The binder covered a helix and the edge of the neighboring β-sheet on a putative peroxiredoxin from an unclassified Hydrogenobaculum. All structures and binding effects described here were computed, and none was measured in a laboratory.

Target: MNILIVVTSNPFSKDFDSVYKLSKALVGKADVTIFLSGNGTYWLSYDMTKQFLDIGVKIIYCAHSARQRGIEESIKSQNFISSSSYDMFRKISEFDKVINFN

Starting nanobody (VHH): EVQLVESGGGLVQPGGSLRLSCAASGRSLSEMNSGWFRQAPGQEREFVALIGGIDGKTDYSDSAKGRFTISRDNAKNTVYLQMNSLKPEDTGVYFCAAESYDGGPSVYWGQGTQVTVSS

Predicted complex (target, then binder):
Amino acid sequence: MNILIVVTSNPFSKDFDSVYKLSKALVGKADVTIFLSGNGTYWLSYDMTKQFLDIGVKIIYCAHSARQRGIEESIKSQNFISSSSYDMFRKISEFDKVINFN
Amino acid sequence: EVQLVESGGGLVQPGGSLRLSCAASGRSLSEMNSGWFRQAPGQEREFVALIGGIDGKTDYSDSAKGRFTISRDNAKNTVYLQMNSLKPEDTGVYFCAAESYDGGPSVYWGQGTQVTVSS
């Protein structure tokens, strides 16, 4: 079972903790991927975001959104995967569930 | 809220053509990535074509390249799929989809339109 979580809110909103709790409950039962777009790309420069990698969550981000926000030089892990909204849209049908946090 | 309504499906002979339309309301398609997916009976929904909101870039599945053309009319807030040289394997339900690339709450789906290619 493949689950996509799309995050467009910044890491200091209530969504960060909610997404982590959701992800932790799902790992081991489903494959969890987070797509960071818009203001969600600020998660890339937040140290605590790496804890998602520790629990087996794949983190992918929109490179265009990150460039627009000037955060590319502040990305905290080389294991966060650079991608695009076009690539994610092209692959959207590969996910059984898509959950949005804004 | 974004709503998507497909039309233009139908029965067509192999080698024929159809033009699908997807009319959007609630938000401009120039602000979203939009496109078409299809699902044959007993198959997973698969990507057919997309058009980018801001840049207008198009992309196609391997099976669609050279036969299908996606386009958008911003004045009508409508995305089109021109399907030429249709084959029986193109038979299925065609779904319009749209997403905001920078801040929308979800991927929006239409209800689908049936395309049947049979001799």

Numbering runs sequentially along each chain, without an antibody scheme. At the start, the binder's CDR1 and CDR2 met target Ser85, Tyr86, Phe89 and Arg90, its framework lay over Phe89, Arg90, Ile92 and Ser93, and CDR3 extended to Ser37 and Asn100. Each variant was made from, and compared with, the best design so far, called the reference.

## Variant 1

D59P was expected to give a much weaker binder. In CDR2, Asp59 had rested against target Arg90 and formed a salt bridge with it. Proline lacks the charge and constrains the backbone, and either could have mattered. No reliable binding arrangement emerged.

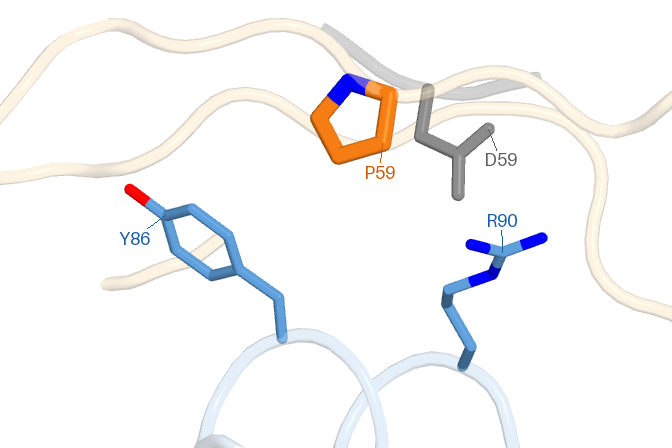
D59P near target Tyr86 and Arg90, with the old side chain gray, the new one orange and target residues blue. Dashes in these pictures mark polar contacts in a single prediction; the text counts only contacts that most of the models share.

## Variant 2

D59Y was computed to be unfavorable. This binder could not be placed reliably either. Tyrosine can stack against arginine but cannot form a salt bridge, so both results at this position suggested that target Arg90 needed an acidic partner.

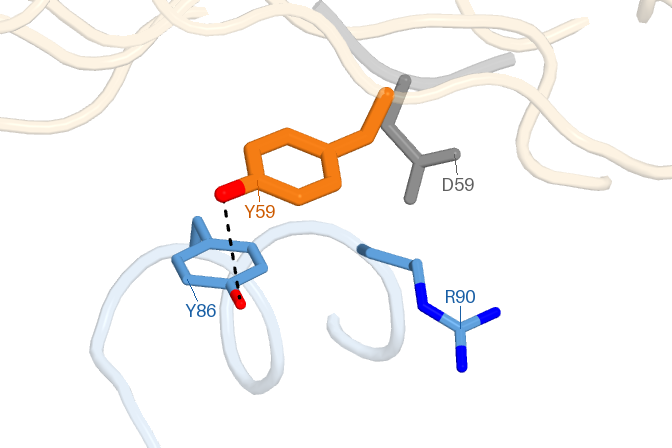
D59Y near target Tyr86 and Arg90.

## Variant 3

With D59N, A97L, D102Q and S106T, the modelled interface deteriorated sharply. The binder's placement was uncertain. Asn59 again removed the charge facing target Arg90, while Leu97 added bulk where alanine had met Phe89. The other two CDR3 positions had made little contact. No single cause could be isolated.

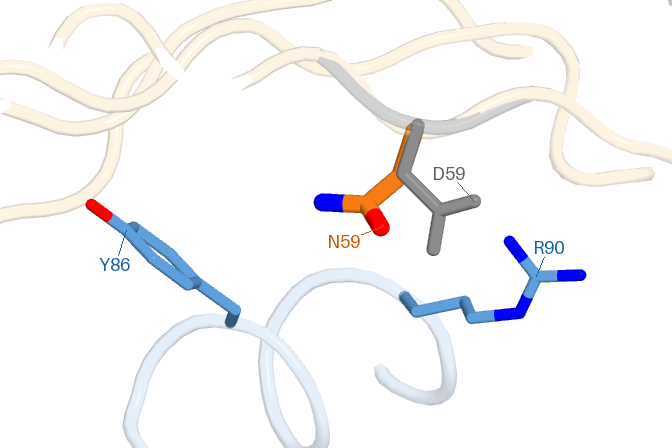
D59N, overlaid on the earlier complex, near target Tyr86 and Arg90.

## Variant 4

P105L was expected to enhance affinity greatly. In CDR3, Pro105 had offered a backbone hydrogen bond to target Asn100. Leucine instead settled against Val6, Ser85, Met88, Phe89 and Ile92, and burial of this largely nonpolar patch probably explained the gain. The binder shifted, exchanging the hydrogen bonds of its Asn33 and Asp55 for backbone bonds from Lys57 to target Tyr86 and from Gly103 to target Ser37. This variant became the reference.

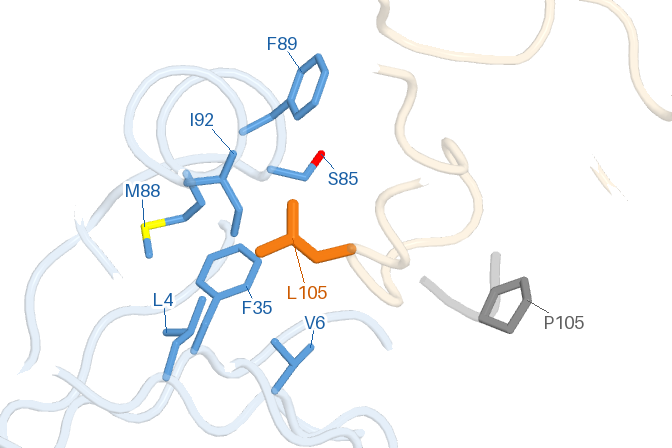
P105L among target Val6, Phe35, Met88, Phe89 and Ile92, with the old binder overlaid on the new complex.

## Variant 5

The combination of L50Y, G52R, A98T and G104P made the modelled interaction weaker. Tyr50 kept leucine's contacts with target Tyr86 and Phe89 but lost Arg90. Arg52 and Thr98 found no steady partner, and Pro104 lay against Asn100 and Asn102 without glycine's backbone hydrogen bond to Asn100. Looser coverage of Arg90 may have contributed.

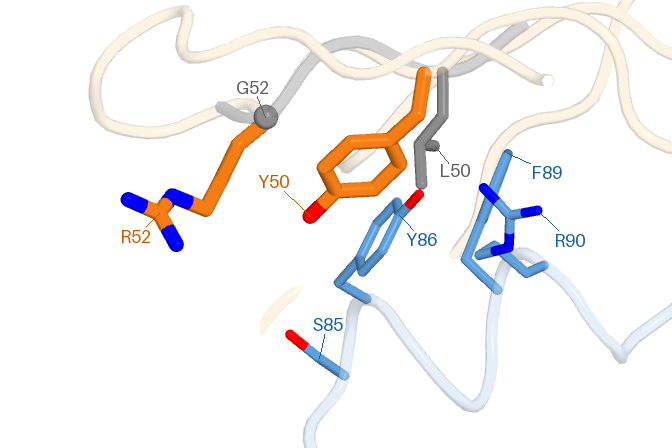
L50Y and G52R near target Tyr86, Phe89 and Arg90.

## Variant 6

N33S, G52V and L105V together were computed to be highly unfavorable. Val105 retained target Val6 and made a backbone hydrogen bond to Asn100, but no longer reached Ser85, Met88, Phe89 or Ile92. Ser33 largely withdrew from Tyr86 and Phe89, although Val52 gained contact with Tyr86. The shorter side chains at 33 and 105 probably left nonpolar surface uncovered.

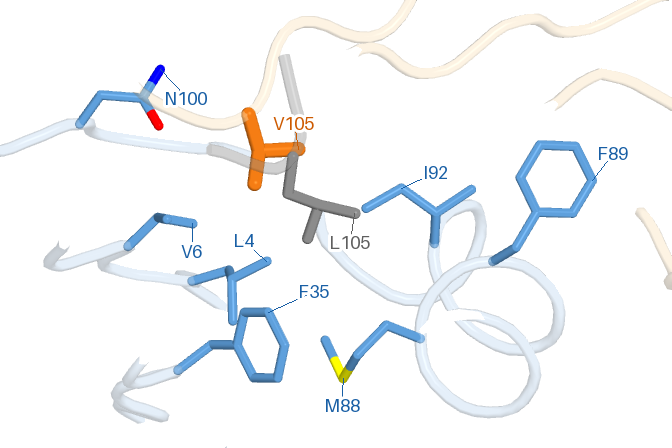
L105V near target Val6, Met88, Phe89, Ile92 and Asn100.

## Variant 7

With E99A and Y101F, the modelled interface improved. Tyr101 had lacked a steady partner, whereas phenylalanine lay against target Phe35, Ser85 and Met88. Ala99 kept the contact with Phe89, and the binder's Asn33 and Asp55 regained their hydrogen bonds. Removing a hydroxyl and a charge plausibly made CDR3 easier to bury. Both replacements entered the reference.

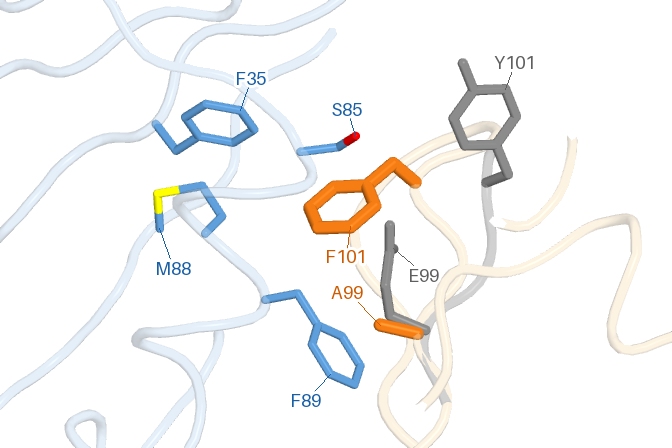
Y101F and E99A near target Phe35, Ser85, Met88 and Phe89, with the old binder overlaid on the new complex.

## Variant 8

L50F, A97F, A98V and A99Y were expected to reduce affinity severely. The variant had no dependable placement on the target. All four original residues had lain against or close to target Phe89, and each replacement was larger, so crowding around that ring was a likely cause.

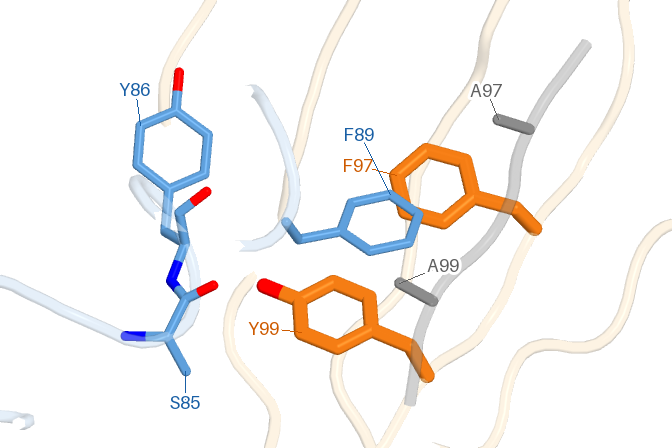
A99Y and A97F near target Ser85, Tyr86 and Phe89.

## Variant 9

N33I, S34T and D102E were expected to yield a stronger binder. In CDR1, Asn33 had touched target Phe89 and hydrogen-bonded to Ser85. Isoleucine gave up the bond but fitted against Ser85, Tyr86 and Phe89, as suits a nonpolar side chain beside aromatic rings. Thr34 remained marginal and Glu102 had no steady partner. The contacts thus pointed to Ile33, although it was not tested alone. All three were carried forward.

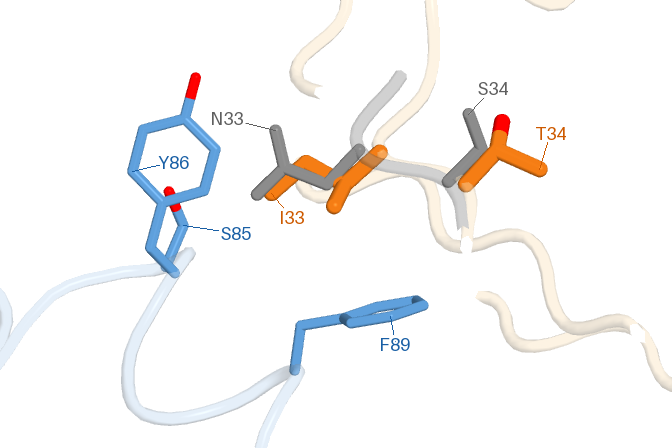
N33I and S34T near target Ser85, Tyr86 and Phe89.

## Variant 10

After A97I and G104M, the modelled interaction got weaker. Ile97 met target Phe89 just as alanine had, and Met104 only grazed Asn100 and Asn102. Binder Phe101 gained contacts, but Arg45 loosened from target Ser93 and Val107 from Ile92. The added bulk may have disturbed the neighboring residues.

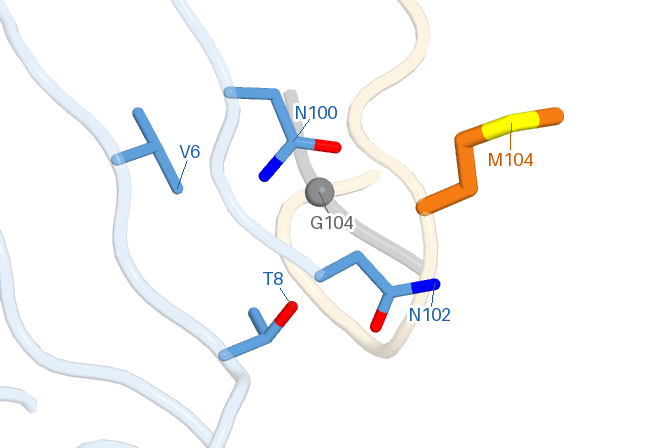
G104M near target Val6, Thr8, Asn100 and Asn102.

## Variant 11

G35Q was computed to be strongly unfavorable. Gly35 in CDR1 had only skimmed target Phe89, whereas glutamine pressed against it and hydrogen-bonded to its backbone. However, the binder's framework residue Phe37 lost Phe89, Ile92 and Ser93. The new side chain apparently took up space needed for close approach, at a cost that its hydrogen bond did not repay.

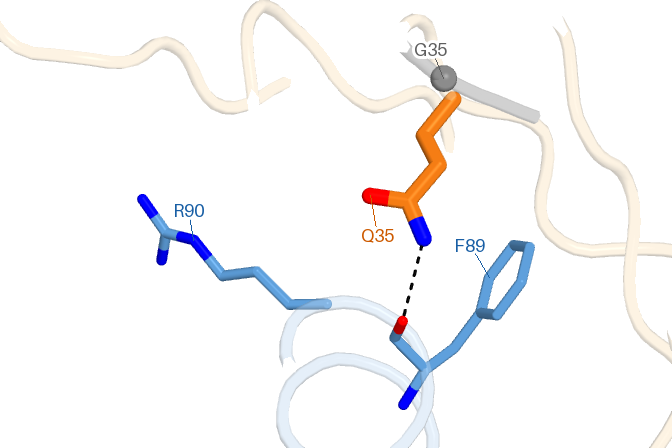
G35Q near target Phe89 and Arg90.

## Variant 12

With T34F, F101I, G103R and G104N, the modelled interface deteriorated markedly. Ile101 lay against target Ser85 and Tyr86, abandoning phenylalanine's contacts with Phe35 and Met88. Arg103 lost glycine's backbone hydrogen bond to Asn102. Asn104 gained contact with Asn100 and Asn102, while Phe34 stayed marginal. Losing the aromatic ring and two flexible glycines could each have hurt.

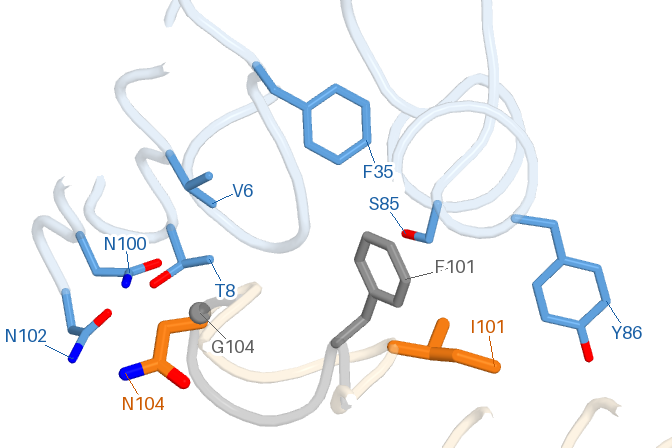
F101I and G104N near target Phe35, Ser85, Tyr86, Asn100 and Asn102.

## Variant 13

S28T, I33D, A99V and V107A were expected to reduce affinity. Asp33 lost isoleucine's contact with target Ser85 and placed a charge against Tyr86 and Phe89, probably a poor setting for it. Val99 kept Phe89, but the binder's Ala97 lost it. Ala107 drew back from target Ile92, and position 28 remained outside the interface.

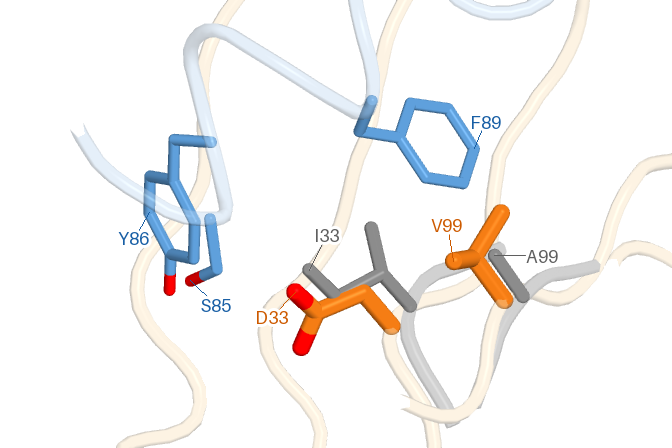
I33D and A99V near target Ser85, Tyr86 and Phe89.

## Variant 14

S30T, M32F and S100N left the predicted affinity essentially unchanged. None of these positions made steady contact with the target before or after replacement, consistent with the neutral result. The reference was retained.

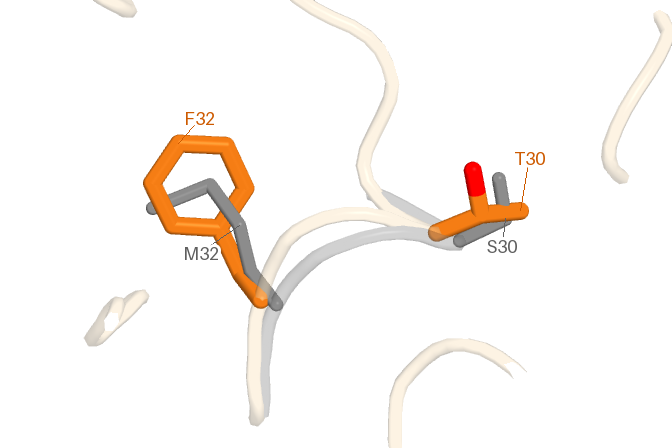
S30T and M32F, with no target residue close enough to be drawn.

## Variant 15

I33V, G35K, D55G and D59Q were expected to produce a far weaker binder. No trustworthy complex was obtained. The replacements removed the side chains that hydrogen-bonded to target Tyr86 and paired with Arg90, shortened residue 33, and put a long, charged residue beside Phe89. The changes at 35 and 59 echoed earlier losses, but their shares could not be separated.

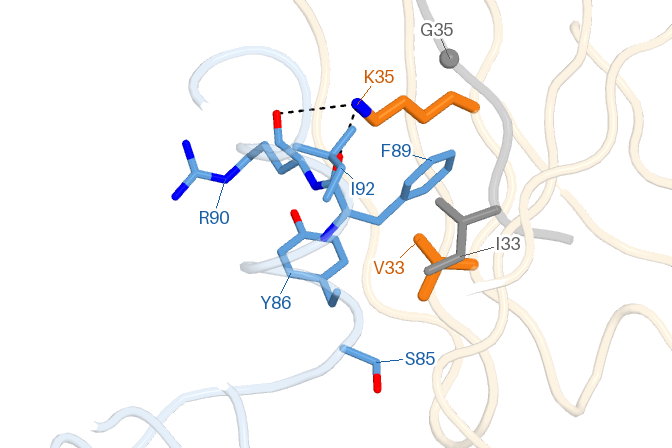
I33V and G35K near target Ser85, Tyr86, Phe89, Arg90 and Ile92.

## Variant 16

With M32F, K57I, S100N and V107G, the modelled interaction got stronger. Phe32 and Asn100 of the binder again made no steady contact, and Ile57, like lysine, only brushed target Tyr86. Gly107 gave up valine's contact with Ile92. Meanwhile, binder Phe101 extended onto target Val6, Phe89 and Ile92, as Leu105 left Val6. Glycine may have let CDR3 resettle, but the replaced residues' own contacts did not explain the gain. All four entered the reference.

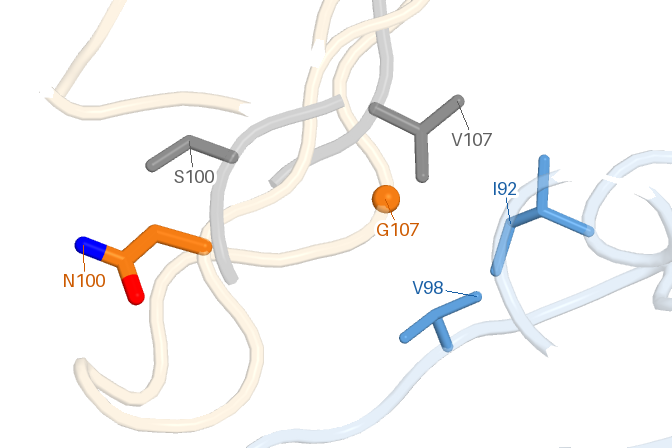
V107G and S100N near target Ile92 and Val98.

## Variant 17

L50R and F101P were computed to be very unfavorable. Pro101 made a backbone hydrogen bond to target Ser85 but surrendered the ring's broad nonpolar contact, probably the main loss. Binder Glu102 also detached from target Ser37 and Gly38. Arg50 kept leucine's contacts with Tyr86 and Phe89, though it brought a positive charge near Arg90.

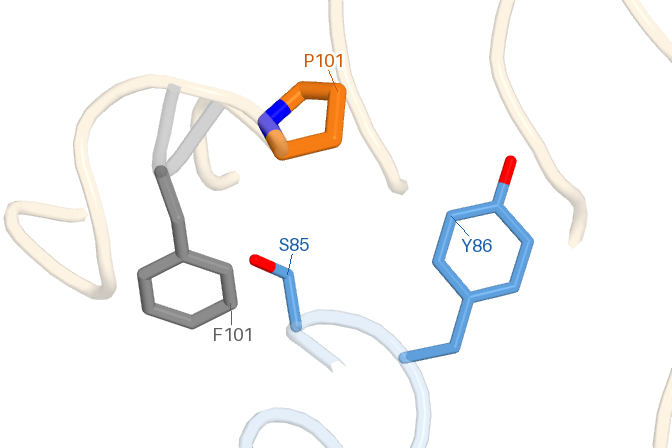
F101P near target Ser85 and Tyr86, with the old binder overlaid on the new complex.

## Final design and target preferences

Variant 16 was the best overall and was expected to be a much stronger binder than the starting design. It carried M32F, N33I, S34T, K57I, E99A, S100N, Y101F, D102E, P105L and V107G, and its interface was modelled with confidence.

Final sequence: EVQLVESGGGLVQPGGSLRLSCAASGRSLSEFITGWFRQAPGQEREFVALIGGIDGITDYSDSAKGRFTISRDNAKNTVYLQMNSLKPEDTGVYFCAAANFEGGLSGYWGQGTQVTVSS

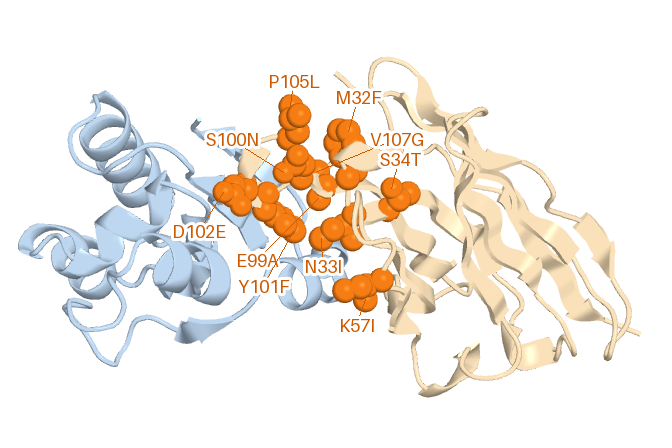
The final complex, with the target pale blue, the binder pale orange and side chains that differ from the start as orange spheres.

The predictions favored a large nonpolar CDR3 side chain on the patch formed by target Val6, Phe35, Met88, Phe89 and Ile92. Leu105 first filled this role, and Phe101 held it in the final design. Around target Tyr86 and Phe89, they favored aliphatic residues at binder positions 33 and 50, with small ones at 35, 97 and 99. This left room for framework Phe37, which covered target Ile92 and Ser93 together with Trp109.

Polar contacts bordered this core. Binder Asp59 paired with target Arg90, Asp55 hydrogen-bonded to Tyr86, and Glu102 ultimately formed a salt bridge with Arg69. Backbone hydrogen bonds reached target Ser37, Ser93 and Asn100.

Single replacements argued most clearly against removing Asp59 or filling the space at Gly35. With less certainty, combined replacements argued against bulk at 97 and 99, a charge at 33, replacing the glycines at 103 and 104, and smaller side chains in place of Phe101 or Leu105.